The target is an HNH endonuclease signature motif containing protein from Bacillales, possibly a single domain of it: MAYANYPDASYQADAKAEGPWLLNKKGVAYPIYTDPKSGKVLTEPSSTTWAKVSATGCALTTTERNNYRNWYDNNYGALNWADYEIHHIRPCAYGGTKDYSNLIPLPSSFHRSTVSPWWTNY

The starting nanobody, numbered sequentially rather than by an antibody scheme: QVQLAESGGGLVQPGGSLRLSCSASGGDVDFVLMGWYRQAPGKQRELVASISNGGRVITNYADSVKGRFTISRDNVEKRVYLEMNNLKPEDTAVYYCNALSKNPVYWGQGTQVTVSS

This is the structural model for those sequences.
Amino acid sequence: MAYANYPDASYQADAKAEGPWLLNKKGVAYPIYTDPKSGKVLTEPSSTTWAKVSATGCALTTTERNNYRNWYDNNYGALNWADYEIHHIRPCAYGGTKDYSNLIPLPSSFHRSTVSPWWTNY
Amino acid sequence: QVQLAESGGGLVQPGGSLRLSCSASGGDVDFVLMGWYRQAPGKQRELVASISNGGRVITNYADSVKGRFTISRDNVEKRVYLEMNNLKPEDTAVYYCNALSKNPVYWGQGTQVTVSS
Repeated sequence: MAYANYPDASYQADAKAEGPWLLNKKGVAYPIYTDPKSGKVLTEPSSTTWAKVSATGCALTTTERNNYRNWYDNNYGALNWADYEIHHIRPCAYGGTKDYSNLIPLPSSFHRSTVSPWWTNY
Repeated sequence: QVQLAESGGGLVQPGGSLRLSCSASGGDVDFVLMGWYRQAPGKQRELVASISNGGRVITNYADSVKGRFTISRDNVEKRVYLEMNNLKPEDTAVYYCNALSKNPVYWGQGTQVTVSS
């Protein structure tokens, strides 16, 4: 599990001297995660001030999600996709793309409990 | 087109060391991730080590190689290295270089590493 040793928000407040840490509006640091099969990193945003943009066809359709899963499995080995969700590293609302370089599989619980709430408070 | 070429494989005694090198040619493409995979006979290909490109350089290692292998990169020359120390017979495999860009992922042809007394 790639994030088991990641410091939570309380550790970040104590470790600010080791920074810089990218904090959302609730003071929570951007989550650290590395995908174990591909080594892909959940890259932190390069700015705290990305403007919201109109969605321009960035959200994945069911077919596009299936295409990504097949591509991923062919290159890195099969995931149990029931346990993973496809995440846009830079969200569509902030100018992200469907490029596979902008996509990463995240464990579903981590995505929903940690990563999505971070972006809610961006 | 981008092509990856591995070098540095060979036959080595247990406890020995090797340094693998991978170079990219055939394009001016930014890689967001480079790494090494290995495949032993009858096994699935597995990630050995990876190194990200970005504001923070983040390395990742398979548990079986932590403390023995070190990945590094040269961004100017578009090269990635794997320093392998204290090699064991179970490290015997074909080692593949891998790079991810905005365009597709790229794979090298592989270099054989054999650890045998």

All structures and binding effects here are computed, and experiments might show something different.

The first mutant is p.Asn98Tyr, in the binder's CDR3, where the asparagine only grazes target Tyr76. This change greatly decreases predicted affinity for the target. The mutant has no reliable docked position, so its contacts cannot be read, but an aromatic ring may be too bulky this close to the helix bearing Tyr76.

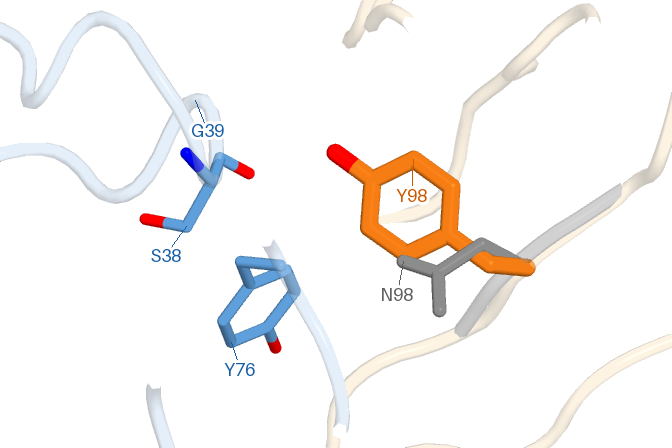
Position 98 with p.Asn98Tyr, overlaid on the earlier pose near target Ser38, Gly39 and Tyr76, with the old side chain gray, the new one orange and target residues blue. Only one of the repeated predictions is pictured each time, with dashes for its possible hydrogen bonds; the description keeps to bonds found in a majority of the models.

In p.Leu33Ile/p.Ser50Arg, the binder's CDR1 leucine starts out against target Gly39 and Lys40, while its CDR2 serine just reaches Gly39. Once both substitutions are in the sequence, predicted affinity is lower. No convincing complex emerges. Either a branch nearer the backbone or a long cation could disturb the fit against this target strand, and we cannot separate the two.

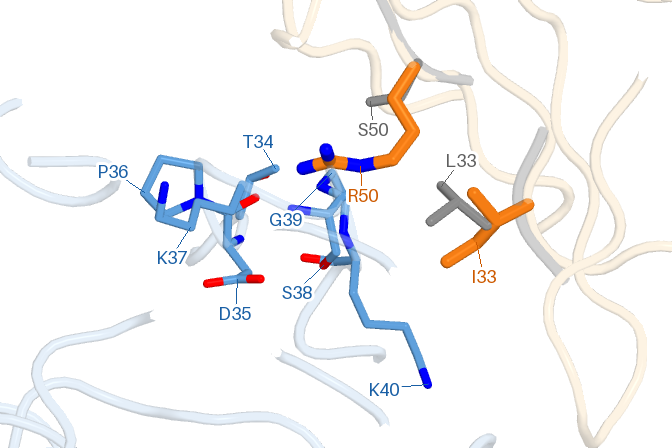
The p.Leu33Ile/p.Ser50Arg substitutions, overlaid on the earlier pose beside target residues Thr34 through Lys40.

Next is p.Arg56Trp/p.Val105Ile. Binder Arg56, in CDR2, hydrogen-bonds to the backbone of target Pro20 and forms a salt bridge with Glu44; binder Val105, in CDR3, rests on the target's helical Trp71 and Asn75. Relative to the best design so far, modelled affinity decreases. The binding mode becomes uncertain. Tryptophan cannot replace the salt bridge, a plausible cause, although the isoleucine may contribute.

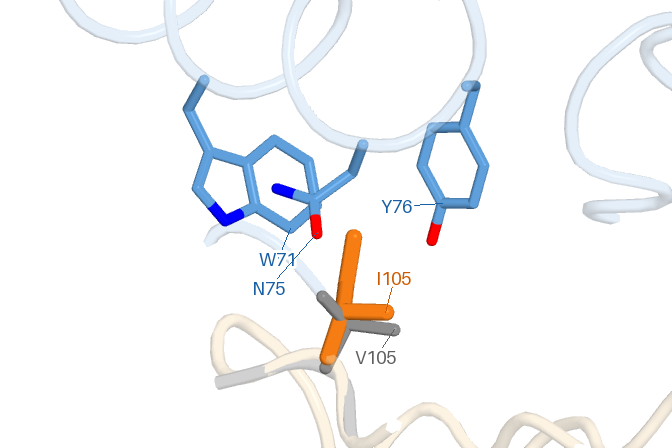
The p.Val105Ile substitution, overlaid on the earlier pose with target Trp71, Asn75 and Tyr76.

With p.Leu100Phe we come to a CDR3 leucine lying against target Lys40 and Trp71. The predicted effect on binding is negative. This mutant cannot be placed with confidence either. Despite the nearby tryptophan, a larger, rigid hydrophobe apparently does not suit the site.

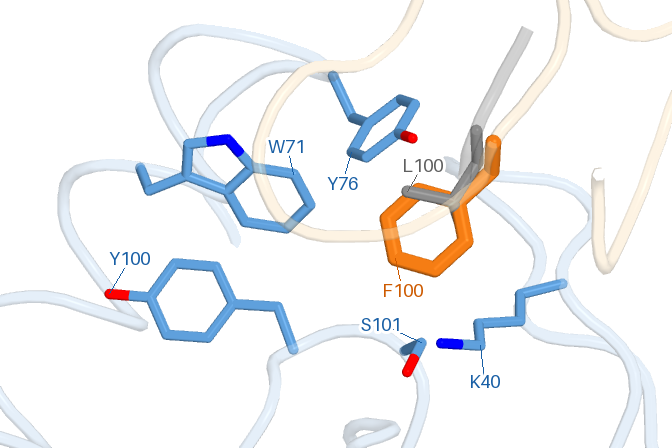
The p.Leu100Phe substitution among target Lys40, Trp71, Tyr76, Tyr100 and Ser101.

The mutant p.Leu33Arg/p.Ser101Tyr replaces the binder leucine on target Gly39 and Lys40, along with a CDR3 serine that brushes the target's own Ser101. Against the best design so far, it loses heavily on predicted affinity. There is no trustworthy pose to inspect. An arginine beside target Lys40 could be repelled, but the tyrosine's part is unknown.

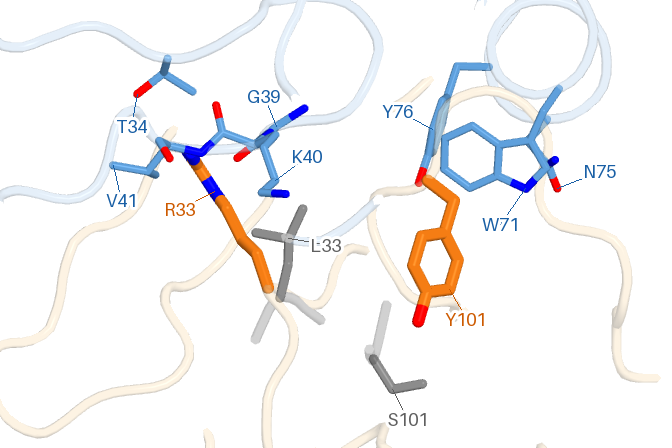
The p.Leu33Arg/p.Ser101Tyr substitutions, overlaid on the earlier pose with target residues including Gly39, Lys40, Val41 and Trp71.

In p.Arg56Tyr/p.Val105Leu, the binder again exchanges the arginine that holds target Pro20 and Glu44 and the valine on Trp71 and Asn75. Together the changes sharply decrease its predicted affinity. The complex is again poorly defined. Tyrosine offers a hydroxyl but no positive charge for Glu44, though crowding by the leucine is also possible.

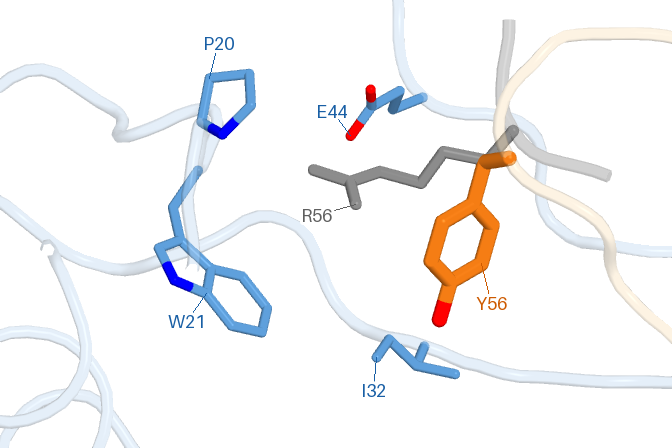
The p.Arg56Tyr substitution, overlaid on the earlier pose near target Pro20, Trp21, Ile32 and Glu44.

The mutant p.Leu100Glu puts an acid in place of the binder leucine that touches target Lys40 and Trp71. With it in the sequence, computed affinity is much higher, and this becomes the best design so far. Glu100 gives up Trp71 but still lies along Lys40 and now forms a salt bridge with it. Glutamate probably suits both parts of the lysine, its methylenes meeting the aliphatic stem and its carboxylate the charged tip, which neither leucine nor phenylalanine can do.

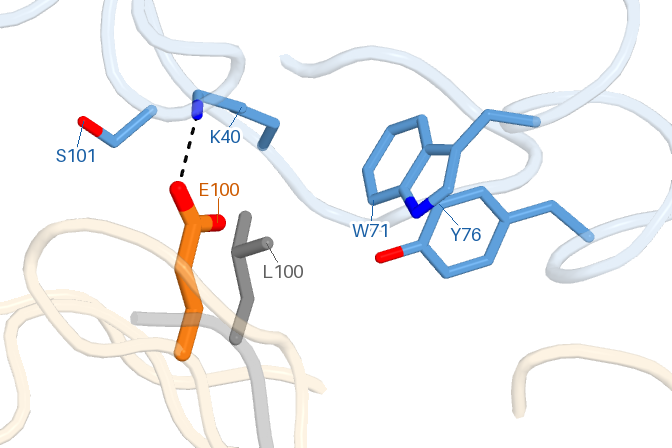
The p.Leu100Glu substitution with target Lys40, Trp71, Tyr76 and Ser101.

On this Glu100 background comes p.Arg56Val. Here the binder's arginine hydrogen-bonds to the backbone of target Glu18 and Pro20, leans on Trp21 and pairs with Glu44. Predicted affinity after the substitution falls steeply. Val56 makes no lasting contact with the target, presumably because it is too short to reach and has no polar group to offer.

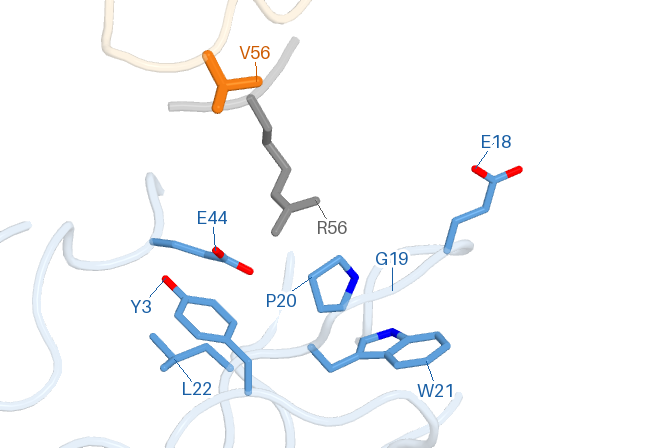
The p.Arg56Val substitution near target Glu18, Pro20, Trp21 and Glu44.

The mutant p.Arg56Ile puts a somewhat larger hydrophobe in place of the same arginine, with its links to target Glu18, Pro20, Trp21 and Glu44. The modelled effect on binding is strongly negative. Ile56 only skims Glu44, and a new hydrogen bond from the backbone of binder Asn103 to target Trp71 does not compensate. The arginine's polar end seems to be what is missed.

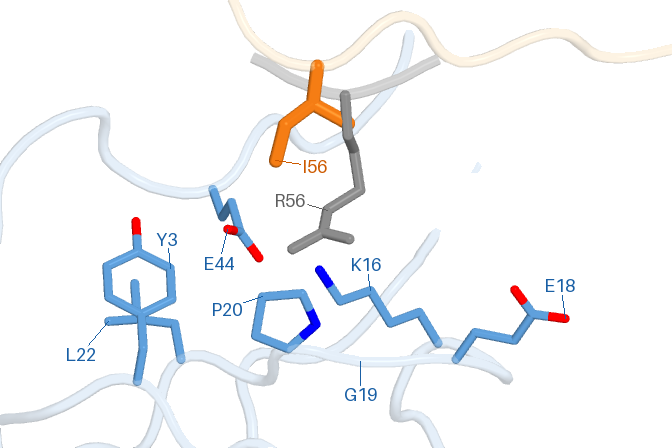
The p.Arg56Ile substitution near target Lys16, Glu18, Pro20 and Glu44.

Nearby in CDR2, p.Gly54His adds a side chain where the binder just grazes target Thr43. This mutant roughly ties with the best design so far on predicted affinity and is not kept. His54 brushes target Lys40, Val41, Thr43 and Ser101 without settling against any. There appears to be room for the ring, but little for it to grip.

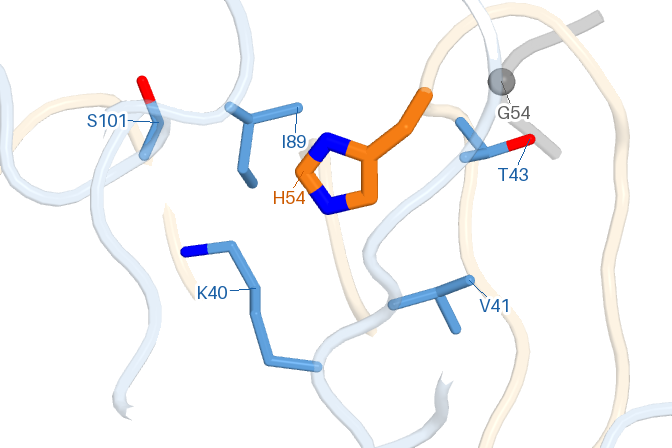
The p.Gly54His substitution with target Lys40, Val41, Thr43, Ile89 and Ser101.

In p.Ser52Arg/p.Glu100Asp, the binder's CDR2 serine is in slight contact with target Val41, and its glutamate is paired with Lys40. The changes greatly reduce predicted affinity. No dependable pose remains. Aspartate keeps the charge but may be too short for the lysine, while arginine brings a charge toward a hydrophobic valine; either could be responsible.

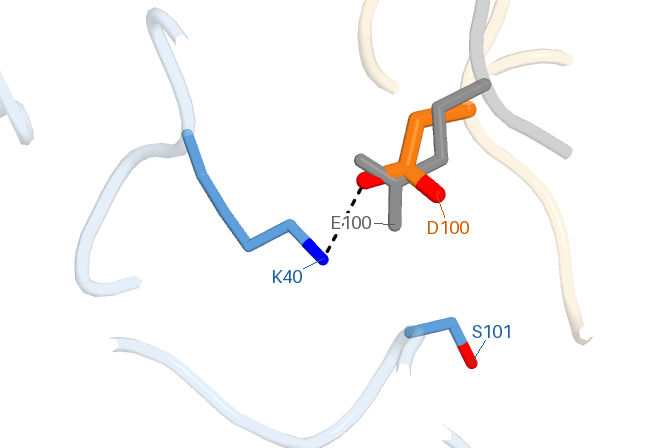
The p.Glu100Asp substitution with target Lys40 and Ser101.

The mutant p.Ser101Trp enlarges the binder serine that lightly touches target Ser101. With tryptophan in place, expected affinity is essentially unchanged, and the serine stays. The ring makes only the same glancing contact. Binder Glu100 gains a hydrogen bond to the backbone of target Ser101 and binder Asn103 meets target Tyr100, but the backbone of binder Lys102 loses a hydrogen bond to that target serine. These shifts may simply cancel.

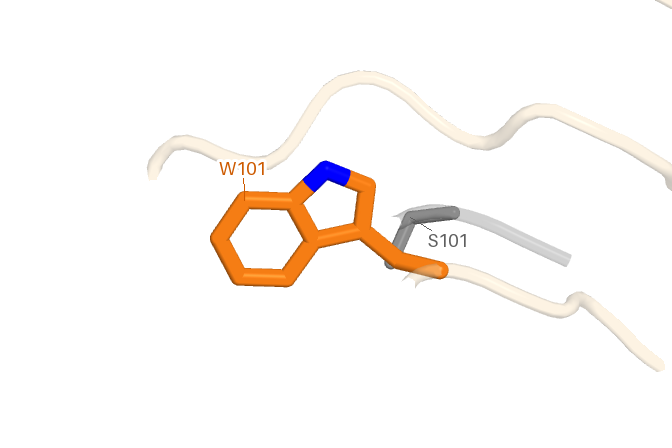
The p.Ser101Trp substitution, with no target residue close enough to be drawn.

Then comes p.Ile58Ala/p.Glu100Asp, shortening both the binder's CDR2 isoleucine, which sits on target Ala15 and Val41, and its partner for Lys40. Measured against the best design so far, the prediction for affinity drops markedly. The mutant finds no well-supported position on the target. Both Asp100 mutants fare badly, which casts suspicion on the shorter acid, but it is never tried alone, and alanine probably sacrifices hydrophobic contact too.

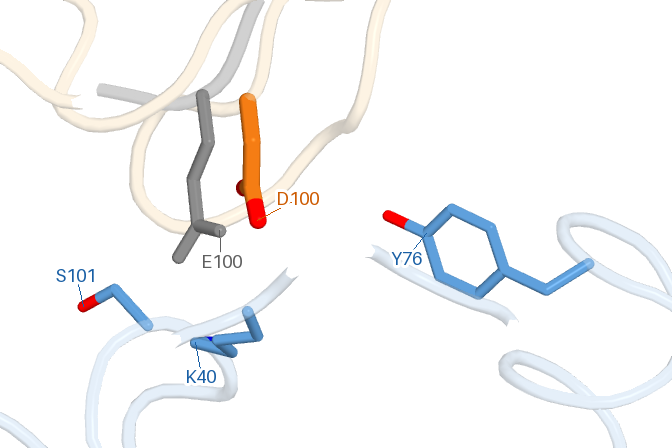
The p.Glu100Asp substitution in this mutant, with target Lys40, Tyr76 and Ser101.

The mutant p.Glu100Lys reverses the charge of the binder residue that lies along target Lys40 and salt-bridges to it. Its predicted effect on binding is severely negative. The docking is unreliable, but the likely explanation is simple: an attractive pair becomes two lysines facing each other. As a lone substitution, it is good support for the importance of charge here.

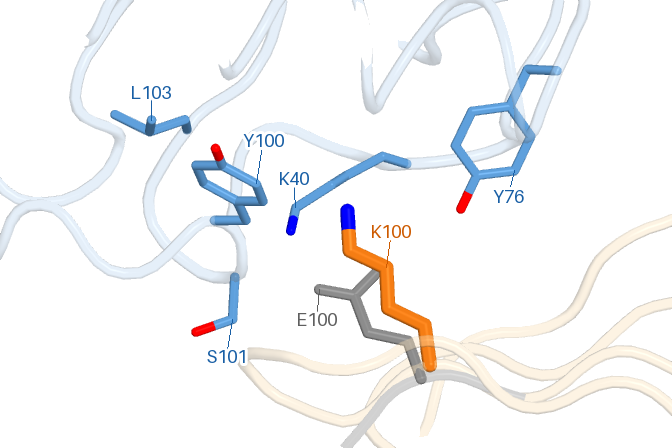
The p.Glu100Lys substitution, overlaid on the earlier pose with target Lys40, Tyr76, Tyr100, Ser101 and Leu103.

With p.Arg56Leu we return to the binder arginine that engages target Glu18, Pro20, Trp21 and Glu44. This mutant loses on computed affinity, though by less than the valine and isoleucine mutants. Leu56 merely grazes target Lys16. A salt bridge appears between binder Lys102 and target Asp99 and may soften the loss, but none of these aliphatic residues reproduces the arginine's polar contacts.

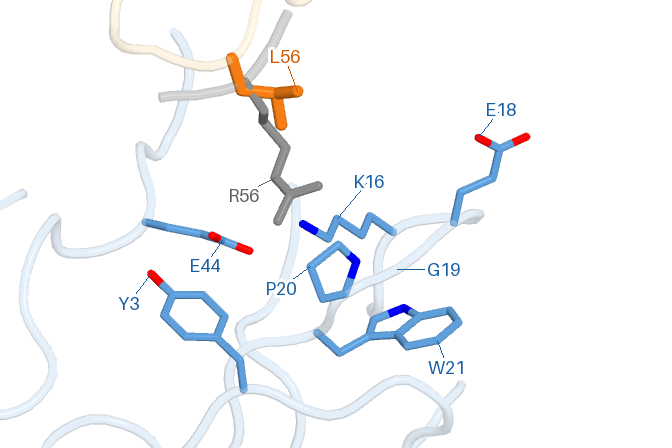
The p.Arg56Leu substitution near target Lys16, Glu18, Pro20, Trp21 and Glu44.

In p.Ser50Asp/p.Glu100Gly, the binder gains an acid at the serine just touching target Gly39 and gives up the one paired with Lys40. The changes decrease its predicted affinity by a wide margin. No clear binding mode survives. Losing the salt bridge is a likely cause, though a looser CDR3 or a poorly accommodated Asp50 could add to it.

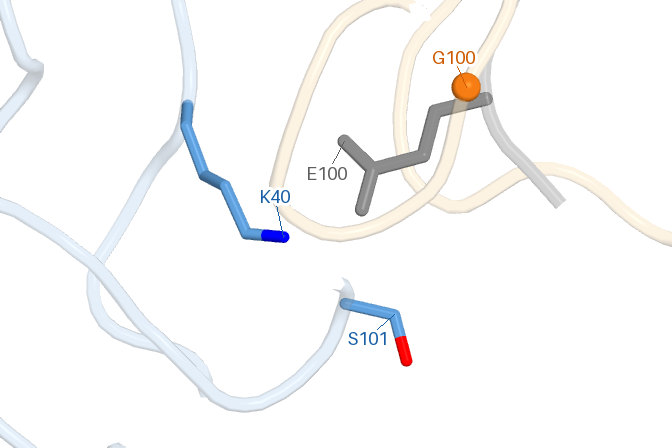
The p.Glu100Gly substitution, overlaid on the earlier pose with target Lys40 and Ser101.

The mutant p.Ser52Phe/p.Asn103Asp changes two lightly engaged binder residues, the CDR2 serine near target Val41 and a CDR3 asparagine near target Asp99. Once both are in the sequence, predicted affinity is higher, making this the best design so far. Phe52 lies against target Val41 and Thr43. Asp103 hydrogen-bonds to the backbone of target Tyr100, although it also sits close to the like charge of Asp99. Elsewhere, binder Arg56 picks up contact with target Ile32, and binder Trp107 with Asn75. The ring plausibly covers nonpolar surface that serine left open, while the aspartate trades some repulsion for a hydrogen bond, but neither substitution can be credited alone.

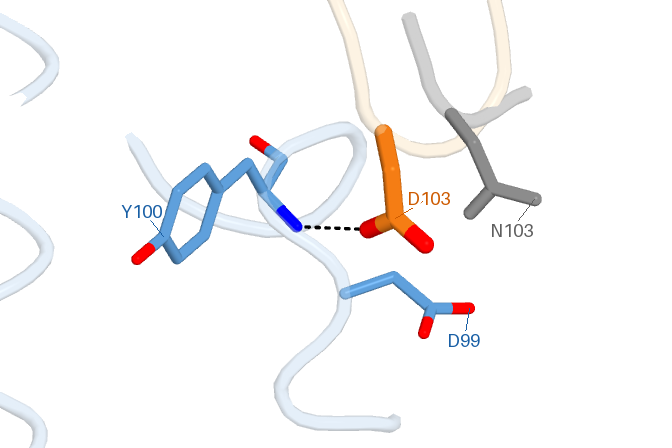
The p.Asn103Asp substitution with target Asp99 and Tyr100.

With Phe52, Glu100 and Asp103 carried forward, we try p.Asp30Ser/p.Lys102Gly. Binder Asp30, in CDR1, has no persistent target contact, whereas binder Lys102, in CDR3, uses its backbone to hydrogen-bond with target Ser101, including that residue's backbone. Modelled affinity decreases greatly. Ser30 stays clear of the target, and Gly102 only brushes Ser101. Binder Asp103 gains contact with target Tyr100, but binder Arg56 no longer rests against Ile32 and Glu44. Glycine could in principle make the same backbone bonds, so their loss suggests that the loop has loosened or shifted.

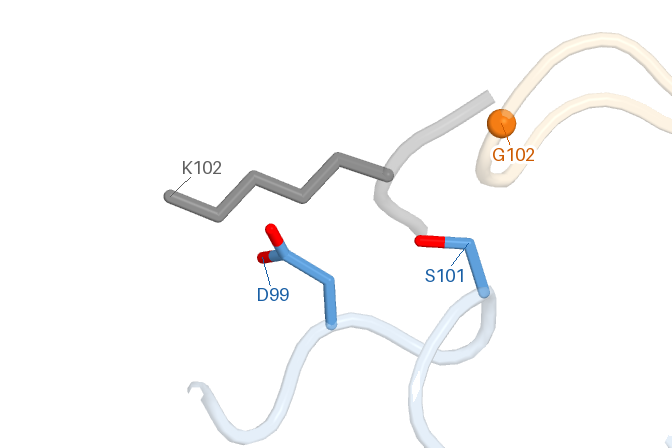
The p.Lys102Gly substitution with target Asp99 and Ser101.

In p.Val32Ile/p.Lys102Gly, the binder lysine bonded to target Ser101 is replaced together with a CDR1 valine that makes no regular contact with the target. The predicted effect on binding is strongly negative. Ile32 of the binder remains unengaged, and Gly102 again only skims Ser101. Binder Arg56 loses its backbone partners at target Glu18 and Pro20 and its contact with target Ile32, ending up near the like charge of Lys16. The glycine common to both mutants is the likelier culprit, perhaps unsettling the whole interface, although it is never tested by itself.

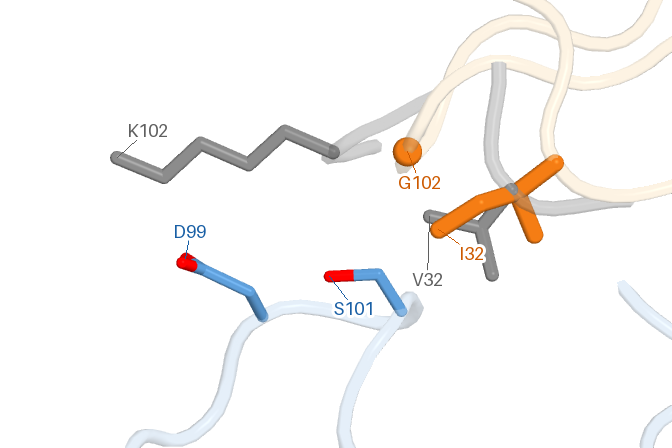
The p.Val32Ile/p.Lys102Gly substitutions, with target Asp99 and Ser101.

The best design overall is p.Ser52Phe/p.Leu100Glu/p.Asn103Asp, which has a confidently modelled interface and is predicted to bind far better than the starting nanobody.

Its sequence: QVQLAESGGGLVQPGGSLRLSCSASGGDVDFVLMGWYRQAPGKQRELVASIFNGGRVITNYADSVKGRFTISRDNVEKRVYLEMNNLKPEDTAVYYCNAESKDPVYWGQGTQVTVSS

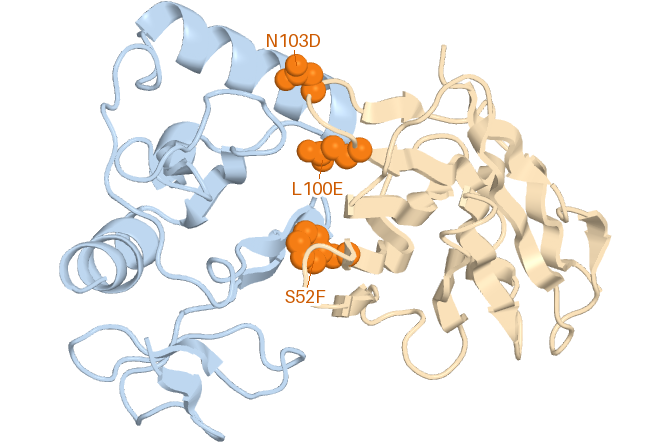
The whole final complex, with the target pale blue, the binder pale orange and side chains that differ from the start as orange spheres.

Above all, the predictions favor complementary charges with enough reach. At binder position 100 they favor glutamate, facing target Lys40. At position 56 they favor arginine, which pairs with target Glu44 and hydrogen-bonds to the backbone of Glu18 and Pro20. They also favor keeping binder Lys102, seemingly for the backbone geometry that meets target Ser101. Binder Phe52, over target Val41 and Thr43, and binder Asp103, at the backbone of target Tyr100, are favored as a pair.

Around these, the modelled interface uses aliphatic binder residues: Leu33 on target Gly39 and Lys40, Ile58 on Val41, and Val105 on Trp71. The framework takes part too, with binder Tyr37 hydrogen-bonding to the backbone of target Lys37 and Ser38, Trp107 against target Asn75 and Tyr76, Leu47 on target Lys37, and Asn60 on target Thr34. None of these is varied alone, so their individual worth is unknown.

The predictions argue against hydrophobic replacements at binder position 56, lysine or phenylalanine at 100, and tyrosine at 98. Less certainly, because the substitutions come in pairs, they disfavor aspartate or glycine at 100, glycine at 102, and changes at 33 and 50. Histidine at 54 and tryptophan at 101 are tolerated, but bulk that only grazes this target brings no predicted gain.